# Designing an antibody Fv against a Bacillus DUF3219 family protein

The target is a DUF3219 family protein from Bacillus: MELLELNGVRLKMYDCKESAGKNGRVISFILKVTSETYHDIAVLLYEKTFEIKVPKRGLDFRGKITNYYTSVTNLYNKDETGDFFVEMTEI

The starting heavy chain (HC) and light chain (LC), each numbered sequentially, are: VH: QVQLQESGAELVRPGASVKLSCKASGYTFTNYNMNWVKQRPGQGLEWIGNINPKAGVINYNQKFKDKATLTVDKSSNTAYIQLSSPTSEDSAVYYCTREELPVLYWGQGTTLTVSA VL: DIQLTQSPALMSASPGEKVTMTCSASSSIHLVYWYQQKPRSSPKPWIYLTNKLMSGVPARFSGSGSGTSYSLTISSMEAEDAATYYCQQHYFGLTTFGGGTKLELK

Backbone model:
């Protein structure tokens, strides 16, 4: 688990992977989202382009979402946790 | 420009498996989930499921889990829906839609008619 | 299993009238999206993130709501607004549509 900052919003990310793509850096990660945090995360991700900071890795770049999907565990239950897989590519 | 070119109208007999296609252009196919939606004549919209072309992850509406199979062909930027054992209840317009978090952008639809 | 119930199923309005239609969820949801569909056409995105208008949507449209109750409002009905409107919710990869509200010109 590492700290991620997207457009100034601090998040915990899991399974962070970096690679190089055609246009620069590619980063992928998992956000663990609850029913309580779903709204704010969904609204944030709809911004589509991000100032991306990962302090532990020295990353500070601008990127856009180039893939996402979710895994479903226990929908609509109190304290439910789901995984948002997100991939971002430097622009 | 973004285009979703769906296959033409189909007329099939009950029980004859059918596969509808949706060819995407004007964007990077693997960056967006593809959804399928059913609309029977004069009725509302029913979400069938979506597929992530890059990861192959599929989410189905439980109602359609045993009816529909979603696949993609990344080399041709084409999404498919296969309907098993069609009945008259499967006669409908089928839409493919490109998902943008999670707003849906729709193709023109394919009319499927299952003859009596 | 979230059900979305749109009310009314059918309504009519004269030009200039205020129109309000509702989308009610069987349990609390987070965000609603609206689509406009005219006869022989595919649905078009209309309102996203509950209250934001898609590009090209007239300013007379608005969306609101939270929890289990959401609405689409037209401040002053125009003839081209006659259509069927569907609400949608999305949660962890699963999408649900409401049954639709058909709006006719009176």
């Amino acid at each position: 688990m590492e700290l991620l900052e997207l457009n100034g919003v601090r998040l915990k990310m899991y399974d962070c992977k970096e690679s190089a793509g055609k246009n620069g850096r590619v980063i992928s990660f998992i956000l663990k989202v609850t029913s309580e945090t779903y709204h704010d995360i969904a609204v944030l991700l709809y911004e589509k382009t991000f100032e991306i900071k990962v302090p532990k890795r020295g990353l500070d770049f601008r990127g856009k979402i180039t893939n996402y999907y979710t895994s479903v565990t226990n929908l609509y239950n109190k304290d439910e946790t789901g995984d948002f897989f997100v991939e971002m590519t430097e622009i | 420009q973004v285009q979703l070119q769906e296959s033409g109208a189909e007329l099939v007999r009950p029980g004859a498996s059918v596969k509808l296609s949706c060819k995407a252009s004007g964007y990077t196919f693997t960056n967006y989930n593809m959804n399928w939606v059913k609309q029977r004549p004069g009725q509302g919209l029913e979400w069938i499921g979506n597929i992530n072309p890059k990861a192959g992850v599929i989410n189905y509406n439980q109602k359609f889990k045993d009816k529909a199979t979603l696949t993609v062909d990344k080399s041709s930027n084409t999404a498919y829906i296969q309907l098993s054992s069609p009945t008259s209840e499967d006669s409908a317009v089928y839409y493919c839609t490109r998902e943008e978090l999670p707003v849906l952008y729709w193709g023109q639809g394919t009319t499927l008619t299952v003859s009596a | 299993d979230i059900q979305l119930t749109q009310s009314p199923a059918l309504m009519s309005a004269s030009p200039g009238e205020k129109v309000t239609m509702t989308c009610s969820a069987s349990s609390s949801i987070h965000l609603v999206y609206w689509y406009q569909q005219k006869p022989r056409s595919s649905p078009k995105p209309w309102i996203y993130l509950t209250n934001k208008l898609m590009s090209g949507v007239p300013a007379r449209f608005s969306g609101s709501g939270s929890g289990t109750s959401y609405s689409l409002t037209i401040s002053s009905m125009e003839a081209e607004d006659a259509a069927t409107y569907y609400c949608q919710q999305h949660y962890f990869g699963l999408t649900t549509f409401g049954g639709g509200t058909k709006l006719e010109l009176k």

Every structure and binding outcome here is computed rather than measured.

## Round 1

In LC Y91N/G93R, the original tyrosine rests against target Y38, L75 and Y76, and the glycine backbone hydrogen-bonds to target T70. Which binds more tightly, variant or parent?

Prediction: The parent sequence. LC N91 only grazes target Y38, and LC R93 meets target L75 without the T70 bond. Either loss could be responsible.

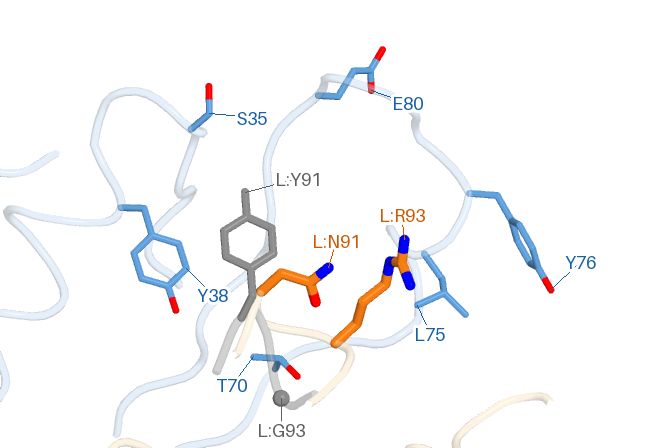
LC Y91N/G93R near target Y38, T70, L75 and Y76, with old side chains gray, new ones orange and the target blue. Dashes in these pictures mark polar contacts in a single prediction; a bond that most other predictions lack is treated as absent in the text.

## Round 2

HC E99D shortens a glutamate that touches and hydrogen-bonds to target Y68. What is the consequence for binding?

Prediction: Decline. Aspartate still bonds to target Y68 but no longer packs against it, suggesting that the longer side chain fits better.

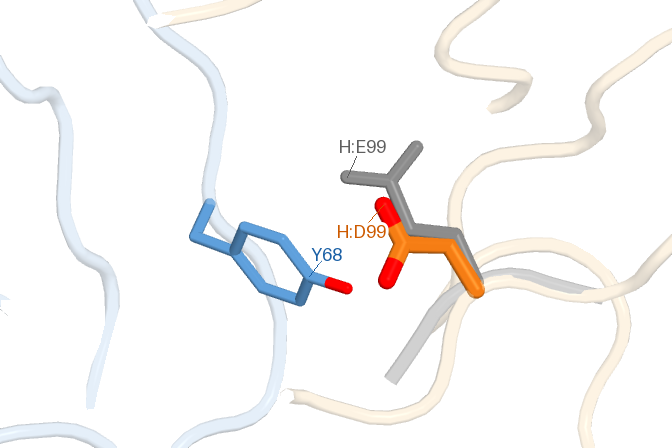
HC E99D beside target Y68.

## Round 3

HC N31S replaces an asparagine lying against target T66. Is binding tightened or loosened?

Prediction: Seemingly neither. Serine hydrogen-bonds to the backbone of target T66, apparently an even trade. The parent sequence stays.

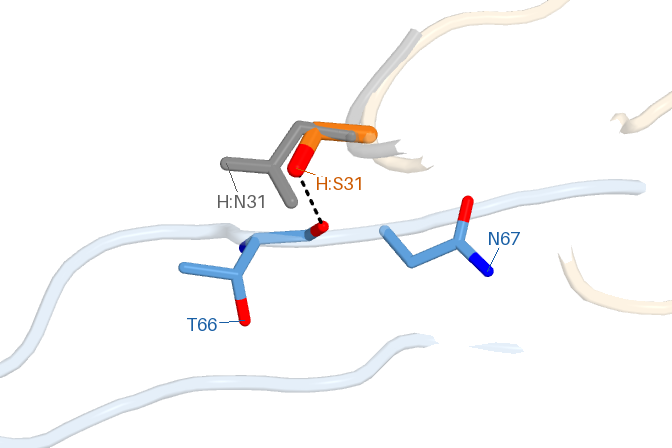
HC N31S near target T66 and N67.

## Round 4

HC N33M alters a residue that only brushes target Y68 and Y69. How does binding shift, if at all?

Prediction: Sharply downward. Methionine brushes the same residues, so the contacts do not explain the drop.

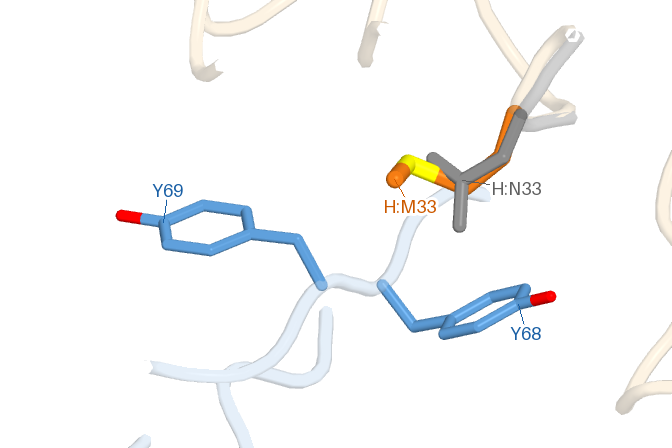
HC N33M beside target Y68 and Y69.

## Round 5

LC Y48R/F92H replaces a framework tyrosine on target Y46 and a CDR-L3 phenylalanine nestled among target V33, Y38, T70, L75, G82 and F84. What's the verdict?

Prediction: Strongly unfavourable. LC R48 still reaches target Y46, but LC H92 keeps only V33. Polar histidine probably suits this largely hydrophobic pocket poorly, though the arginine may contribute.

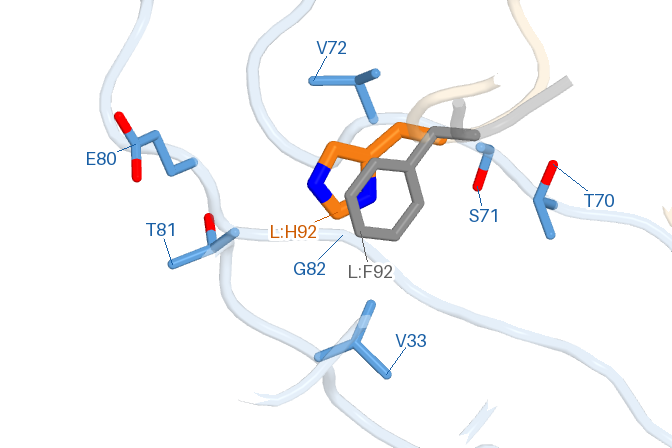
LC F92H near target V33, T70 and G82.

## Round 6

In HC E100S/LC L31R, the original glutamate forms a salt bridge with target K48, and the leucine touches target H39 and V43. Is binding gained or reduced?

Prediction: Greatly reduced. The salt bridge disappears, LC R31 hardly reaches target V43, and neighbouring LC H30 loses target S35 and Y38. A charge may be unwelcome against this helix, but neither substitution is isolated.

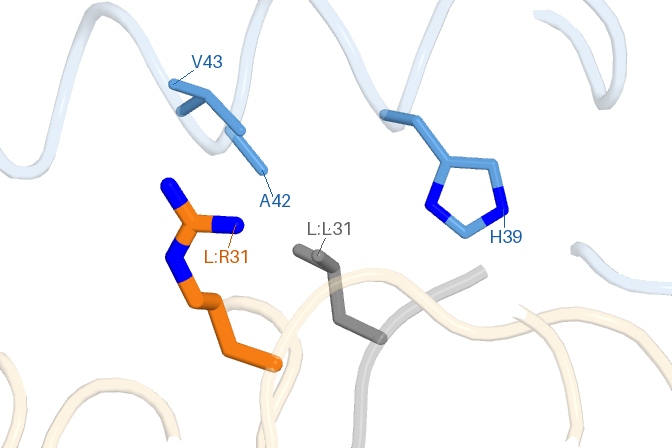
LC L31R beside target H39, A42 and V43.

## Round 7

HC V57L enlarges a valine resting on target Y69. Does the variant or the parent hold the target more tightly?

Prediction: The parent does. Leucine keeps the contact, but HC N52 stops packing on target Y69 and LC F92 loses its backbone bond to target T70. The extra bulk may disturb the fit.

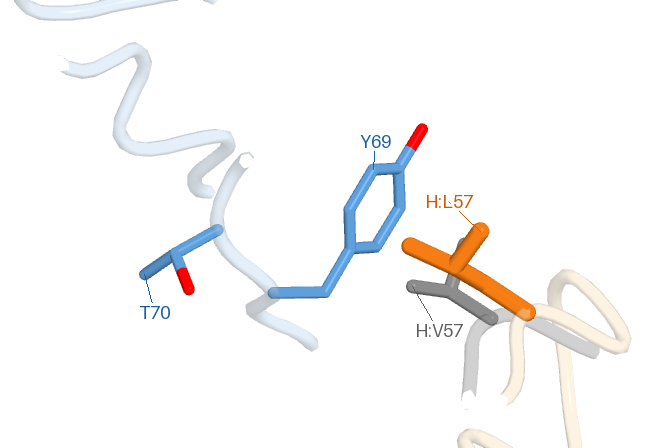
HC V57L near target Y69 and T70.

## Round 8

HC E100W puts tryptophan in place of the glutamate paired with target K48. What verdict describes the effect on binding?

Prediction: None. Tryptophan lies against target I65 and Y68, and its backbone bonds to target Y46, which seems to offset the lost salt bridge. The parent sequence stays.

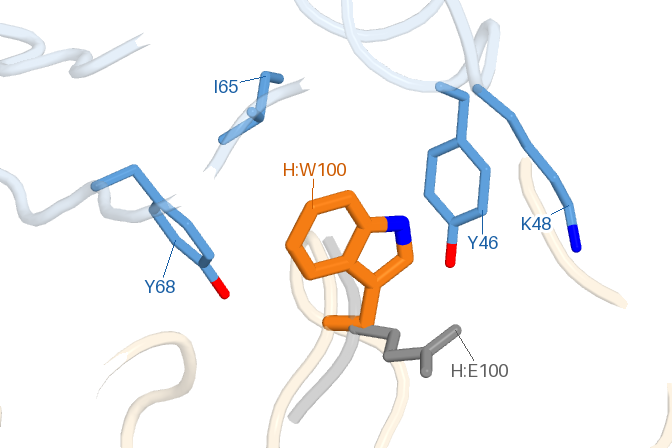
HC E100W among target Y46, K48, I65 and Y68.

## Round 9

HC N31S/HC L101R/LC H30G changes the asparagine on target T66, a leucine against target Y46 and Y68, and a histidine contacting target S35, Y38 and H39. Is the grip tightened or loosened?

Prediction: Loosened, by the look of it. HC R101 keeps the leucine's partners and adds target L45 and I65, but LC G30 barely reaches H39, and the K48 salt bridge goes. HC N31S was neutral alone, so the other substitutions are likelier causes.

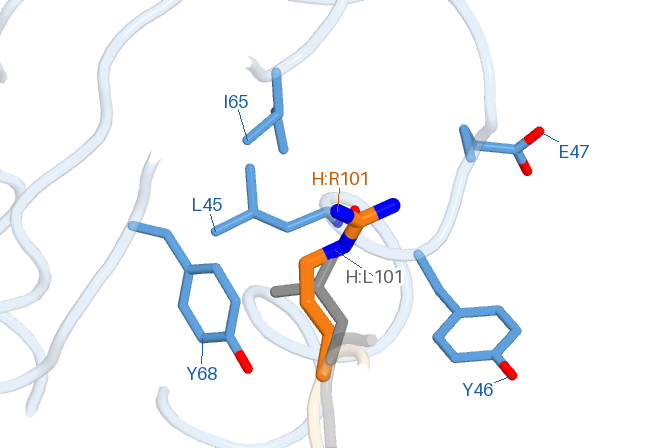
HC L101R among target L45, Y46, I65 and Y68.

## Round 10

HC A55N/LC I29V/LC H30S replaces an alanine on target Y69, an isoleucine with no steady contact, and the histidine by target S35, Y38 and H39. Which way does binding move, if either?

Prediction: Far downward. The model cannot place this variant reliably on the target, so contacts offer no explanation.

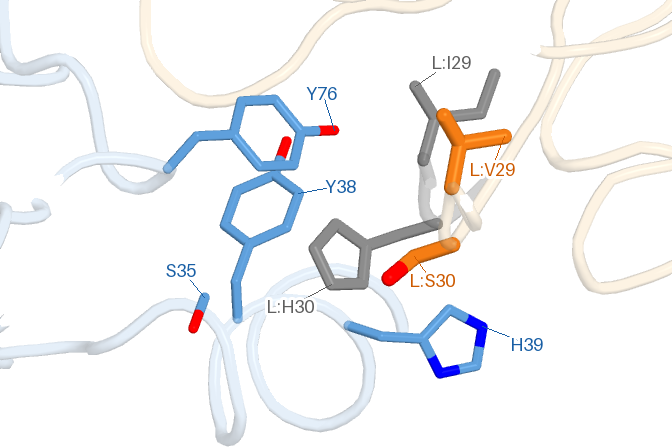
LC I29V/H30S near target S35, Y38, H39 and Y76.

## Round 11

HC N33G/L101R changes the asparagine skimming target Y68 and Y69 and the leucine on target Y46 and Y68. What's the verdict here?

Prediction: Very unfavourable, with no dependable bound structure. HC R101 allowed one in round 9, and HC N33M fared badly alone, so suspicion falls on losing the asparagine.

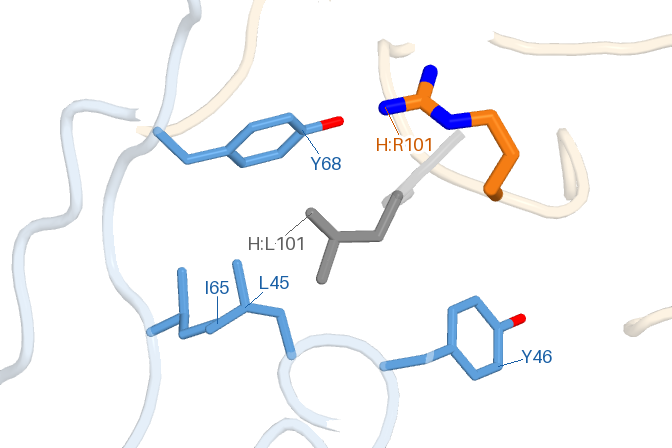
HC L101R, laid onto the parent's pose, near target L45, Y46, I65 and Y68.

## Round 12

HC A55F/LC H30S revisits the alanine on target Y69 and the histidine by target S35, Y38 and H39. Do they gain or reduce binding?

Prediction: Binding is gained, and this becomes the parent sequence. The binder repositions, with HC F55 spanning target N67, Y69 and F85, while LC S30 touches H39 and bonds through its backbone to Y38. An aromatic ring plausibly covers this strand surface better than a methyl group, though the substitutions share the credit.

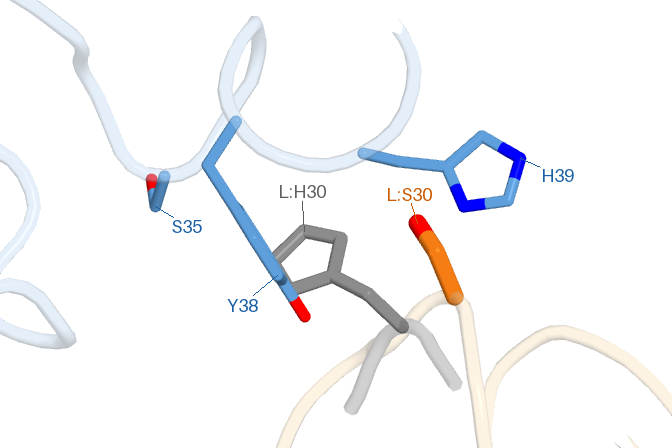
LC H30S beside target S35, Y38 and H39.

## Round 13

In HC L101M/LC Y33W, the existing leucine touches target Y46 and Y68, and the tyrosine hydrogen-bonds to target Y46. Which binds more tightly, variant or parent?

Prediction: Neither; they look equivalent, so the parent stays. HC M101 adds target L45, and LC W33 trades the hydrogen bond for packing on Y46. Both appear to be tolerated in combination.

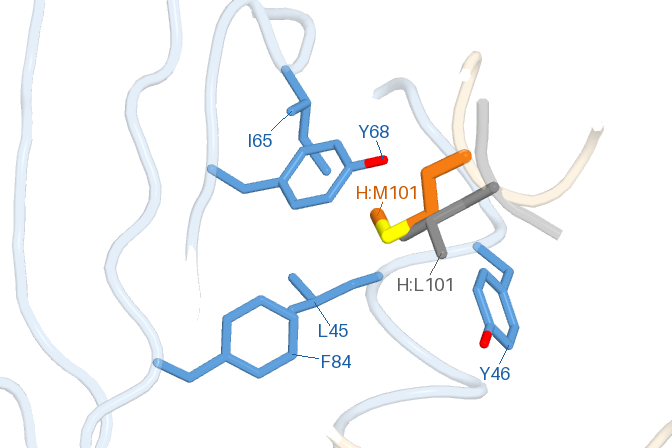
HC L101M among target L45, Y46 and Y68.

## Round 14

LC Y91I replaces a tyrosine that now packs only on target Y38. What change in binding follows?

Prediction: None. Isoleucine touches target Y38, L75, Y76 and F84, yet wider contact brings no predicted benefit. Tyrosine is kept.

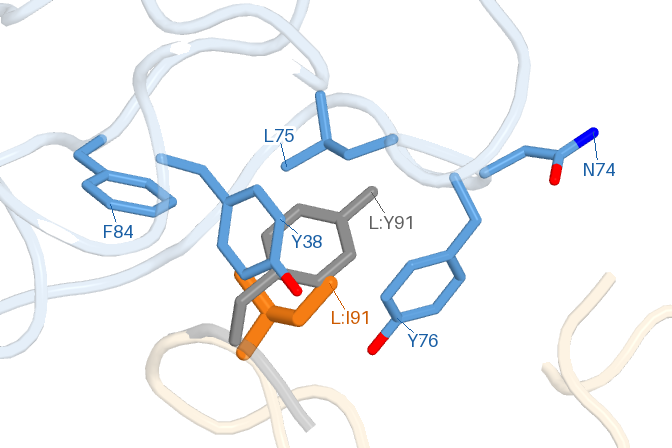
LC Y91I among target Y38, L75, Y76 and F84.

## Round 15

HC F55Q/LC F92S removes the ring on target N67, Y69 and F85, and another now lodged against target L45, Y68, F84 and V86. Does binding tighten or loosen?

Prediction: It appears to loosen greatly. The pose changes; HC Q55 bonds to target N67 and keeps Y69 but loses F85, while LC S92 merely skims target T70, S71 and V72. Polar side chains probably cannot replace the buried rings.

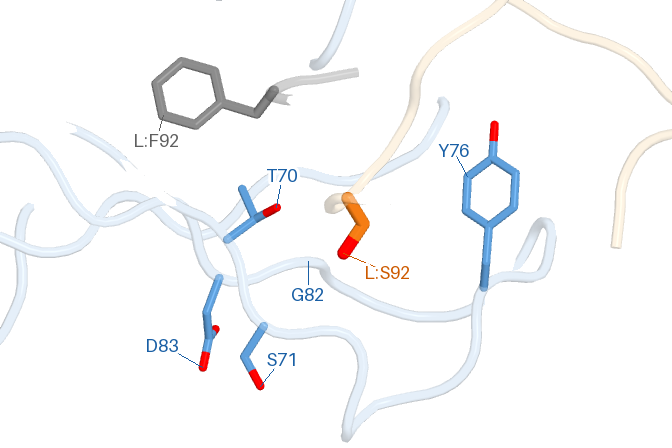
LC F92S near target T70 and S71, with the old binder laid onto the new pose.

## Round 16

HC F55L/LC F92M exchanges the same rings, with the same target partners, for nonaromatic hydrophobic residues. Does binding shift?

Prediction: Steeply downward. In an altered pose, HC L55 retains only target F85, and LC M92 moves to target V33, T34 and G82. Hydrophobicity alone seems insufficient at one or both positions.

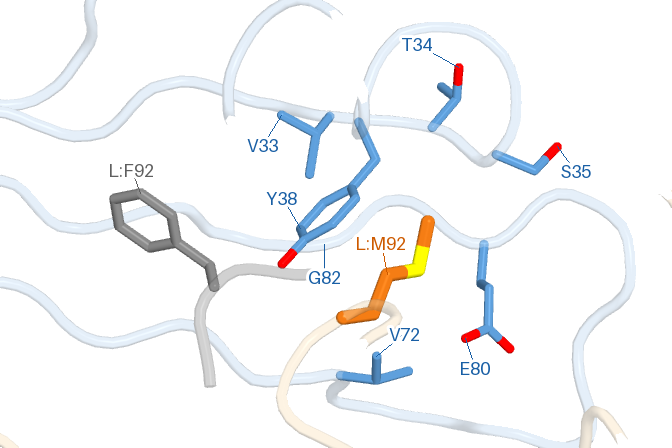
LC F92M near target V33, T34, V72 and G82, with the old binder laid onto the new pose.

## Round 17

HC P102F replaces a CDR-H3 proline resting on target Y46. What's the verdict?

Prediction: Favourable: binding improves, giving a new parent sequence. The binder resettles with HC F102 against target Y38, Y68, T70 and F84, and its backbone bonded to Y68. HC L101 gains backbone bonds to target Y46 and Y68. The ring likely fills an aromatic hollow that proline could not.

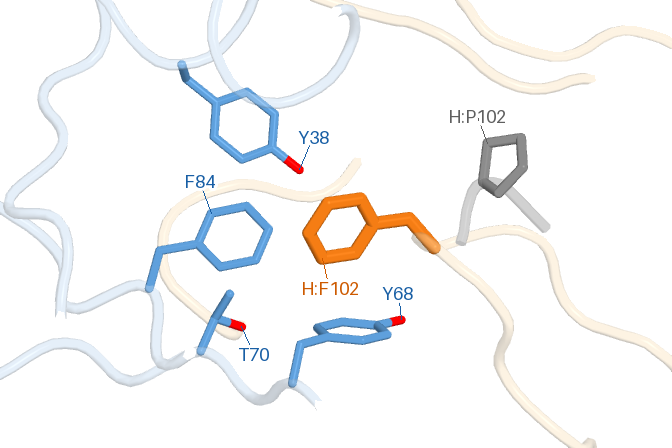
HC P102F among target Y38, Y68, T70 and F84, with the old binder laid onto the new pose.

## Round 18

HC N31E/LC L31F/LC M54E changes the asparagine on target T66, a leucine now on target Y38 and H39, and a methionine without steady contact. Is binding gained or reduced?

Prediction: Gained, and the substitutions are kept. LC F31 adds target A42, HC E31 stays on T66, and LC E54 remains unengaged. LC Y33 regains its bond to target Y46. Fuller coverage of the helix may help, but no substitution is tested alone.

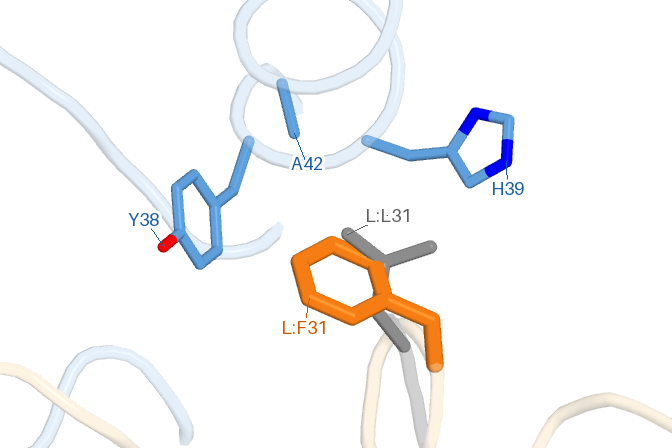
LC L31F beside target Y38, H39 and A42.

## The resulting design

The best design carries HC N31E/A55F/P102F and LC H30S/L31F/M54E, and is predicted to bind far better than the start: VH: QVQLQESGAELVRPGASVKLSCKASGYTFTEYNMNWVKQRPGQGLEWIGNINPKFGVINYNQKFKDKATLTVDKSSNTAYIQLSSPTSEDSAVYYCTREELFVLYWGQGTTLTVSA VL: DIQLTQSPALMSASPGEKVTMTCSASSSISFVYWYQQKPRSSPKPWIYLTNKLESGVPARFSGSGSGTSYSLTISSMEAEDAATYYCQQHYFGLTTFGGGTKLELK

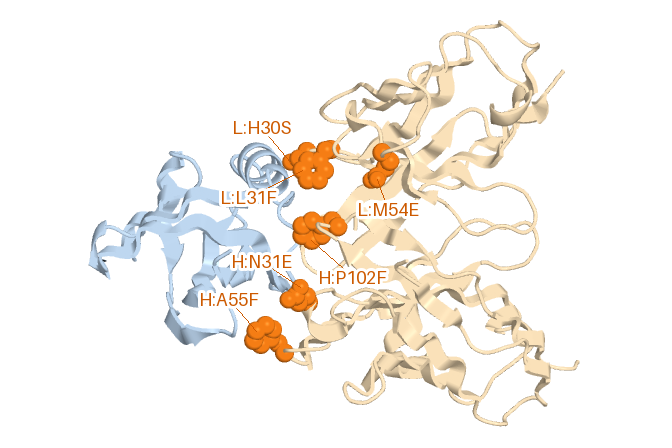
The final complex, target pale blue and binder pale orange, with side chains that differ from the start as orange spheres.

## What the target wants

The predictions favour aromatic rings on the target's aromatic and hydrophobic patches: HC F102 on target Y68, T70 and F84; HC F55 on target N67, Y69 and F85; LC F92 in the pocket around target V33, L75 and F84; and LC F31 on the helix at target Y38, H39 and A42. Only HC F102 is supported by a lone substitution.

Around these, they favour keeping HC E99 for its reach to target Y68, compact HC V57 on target Y69, and HC N33 despite its faint contacts. Leucine or methionine at HC 101 suits target Y46 and Y68. HC 31, HC 100 and LC 91 each tolerate an alternative, so the salt bridge to target K48 looks replaceable.

They argue against giving up the rings at HC 55 and LC 92, and, more tentatively, against arginine at LC 31, although all of these were tried only in combinations. Extra contacts alone do not guarantee better predicted binding.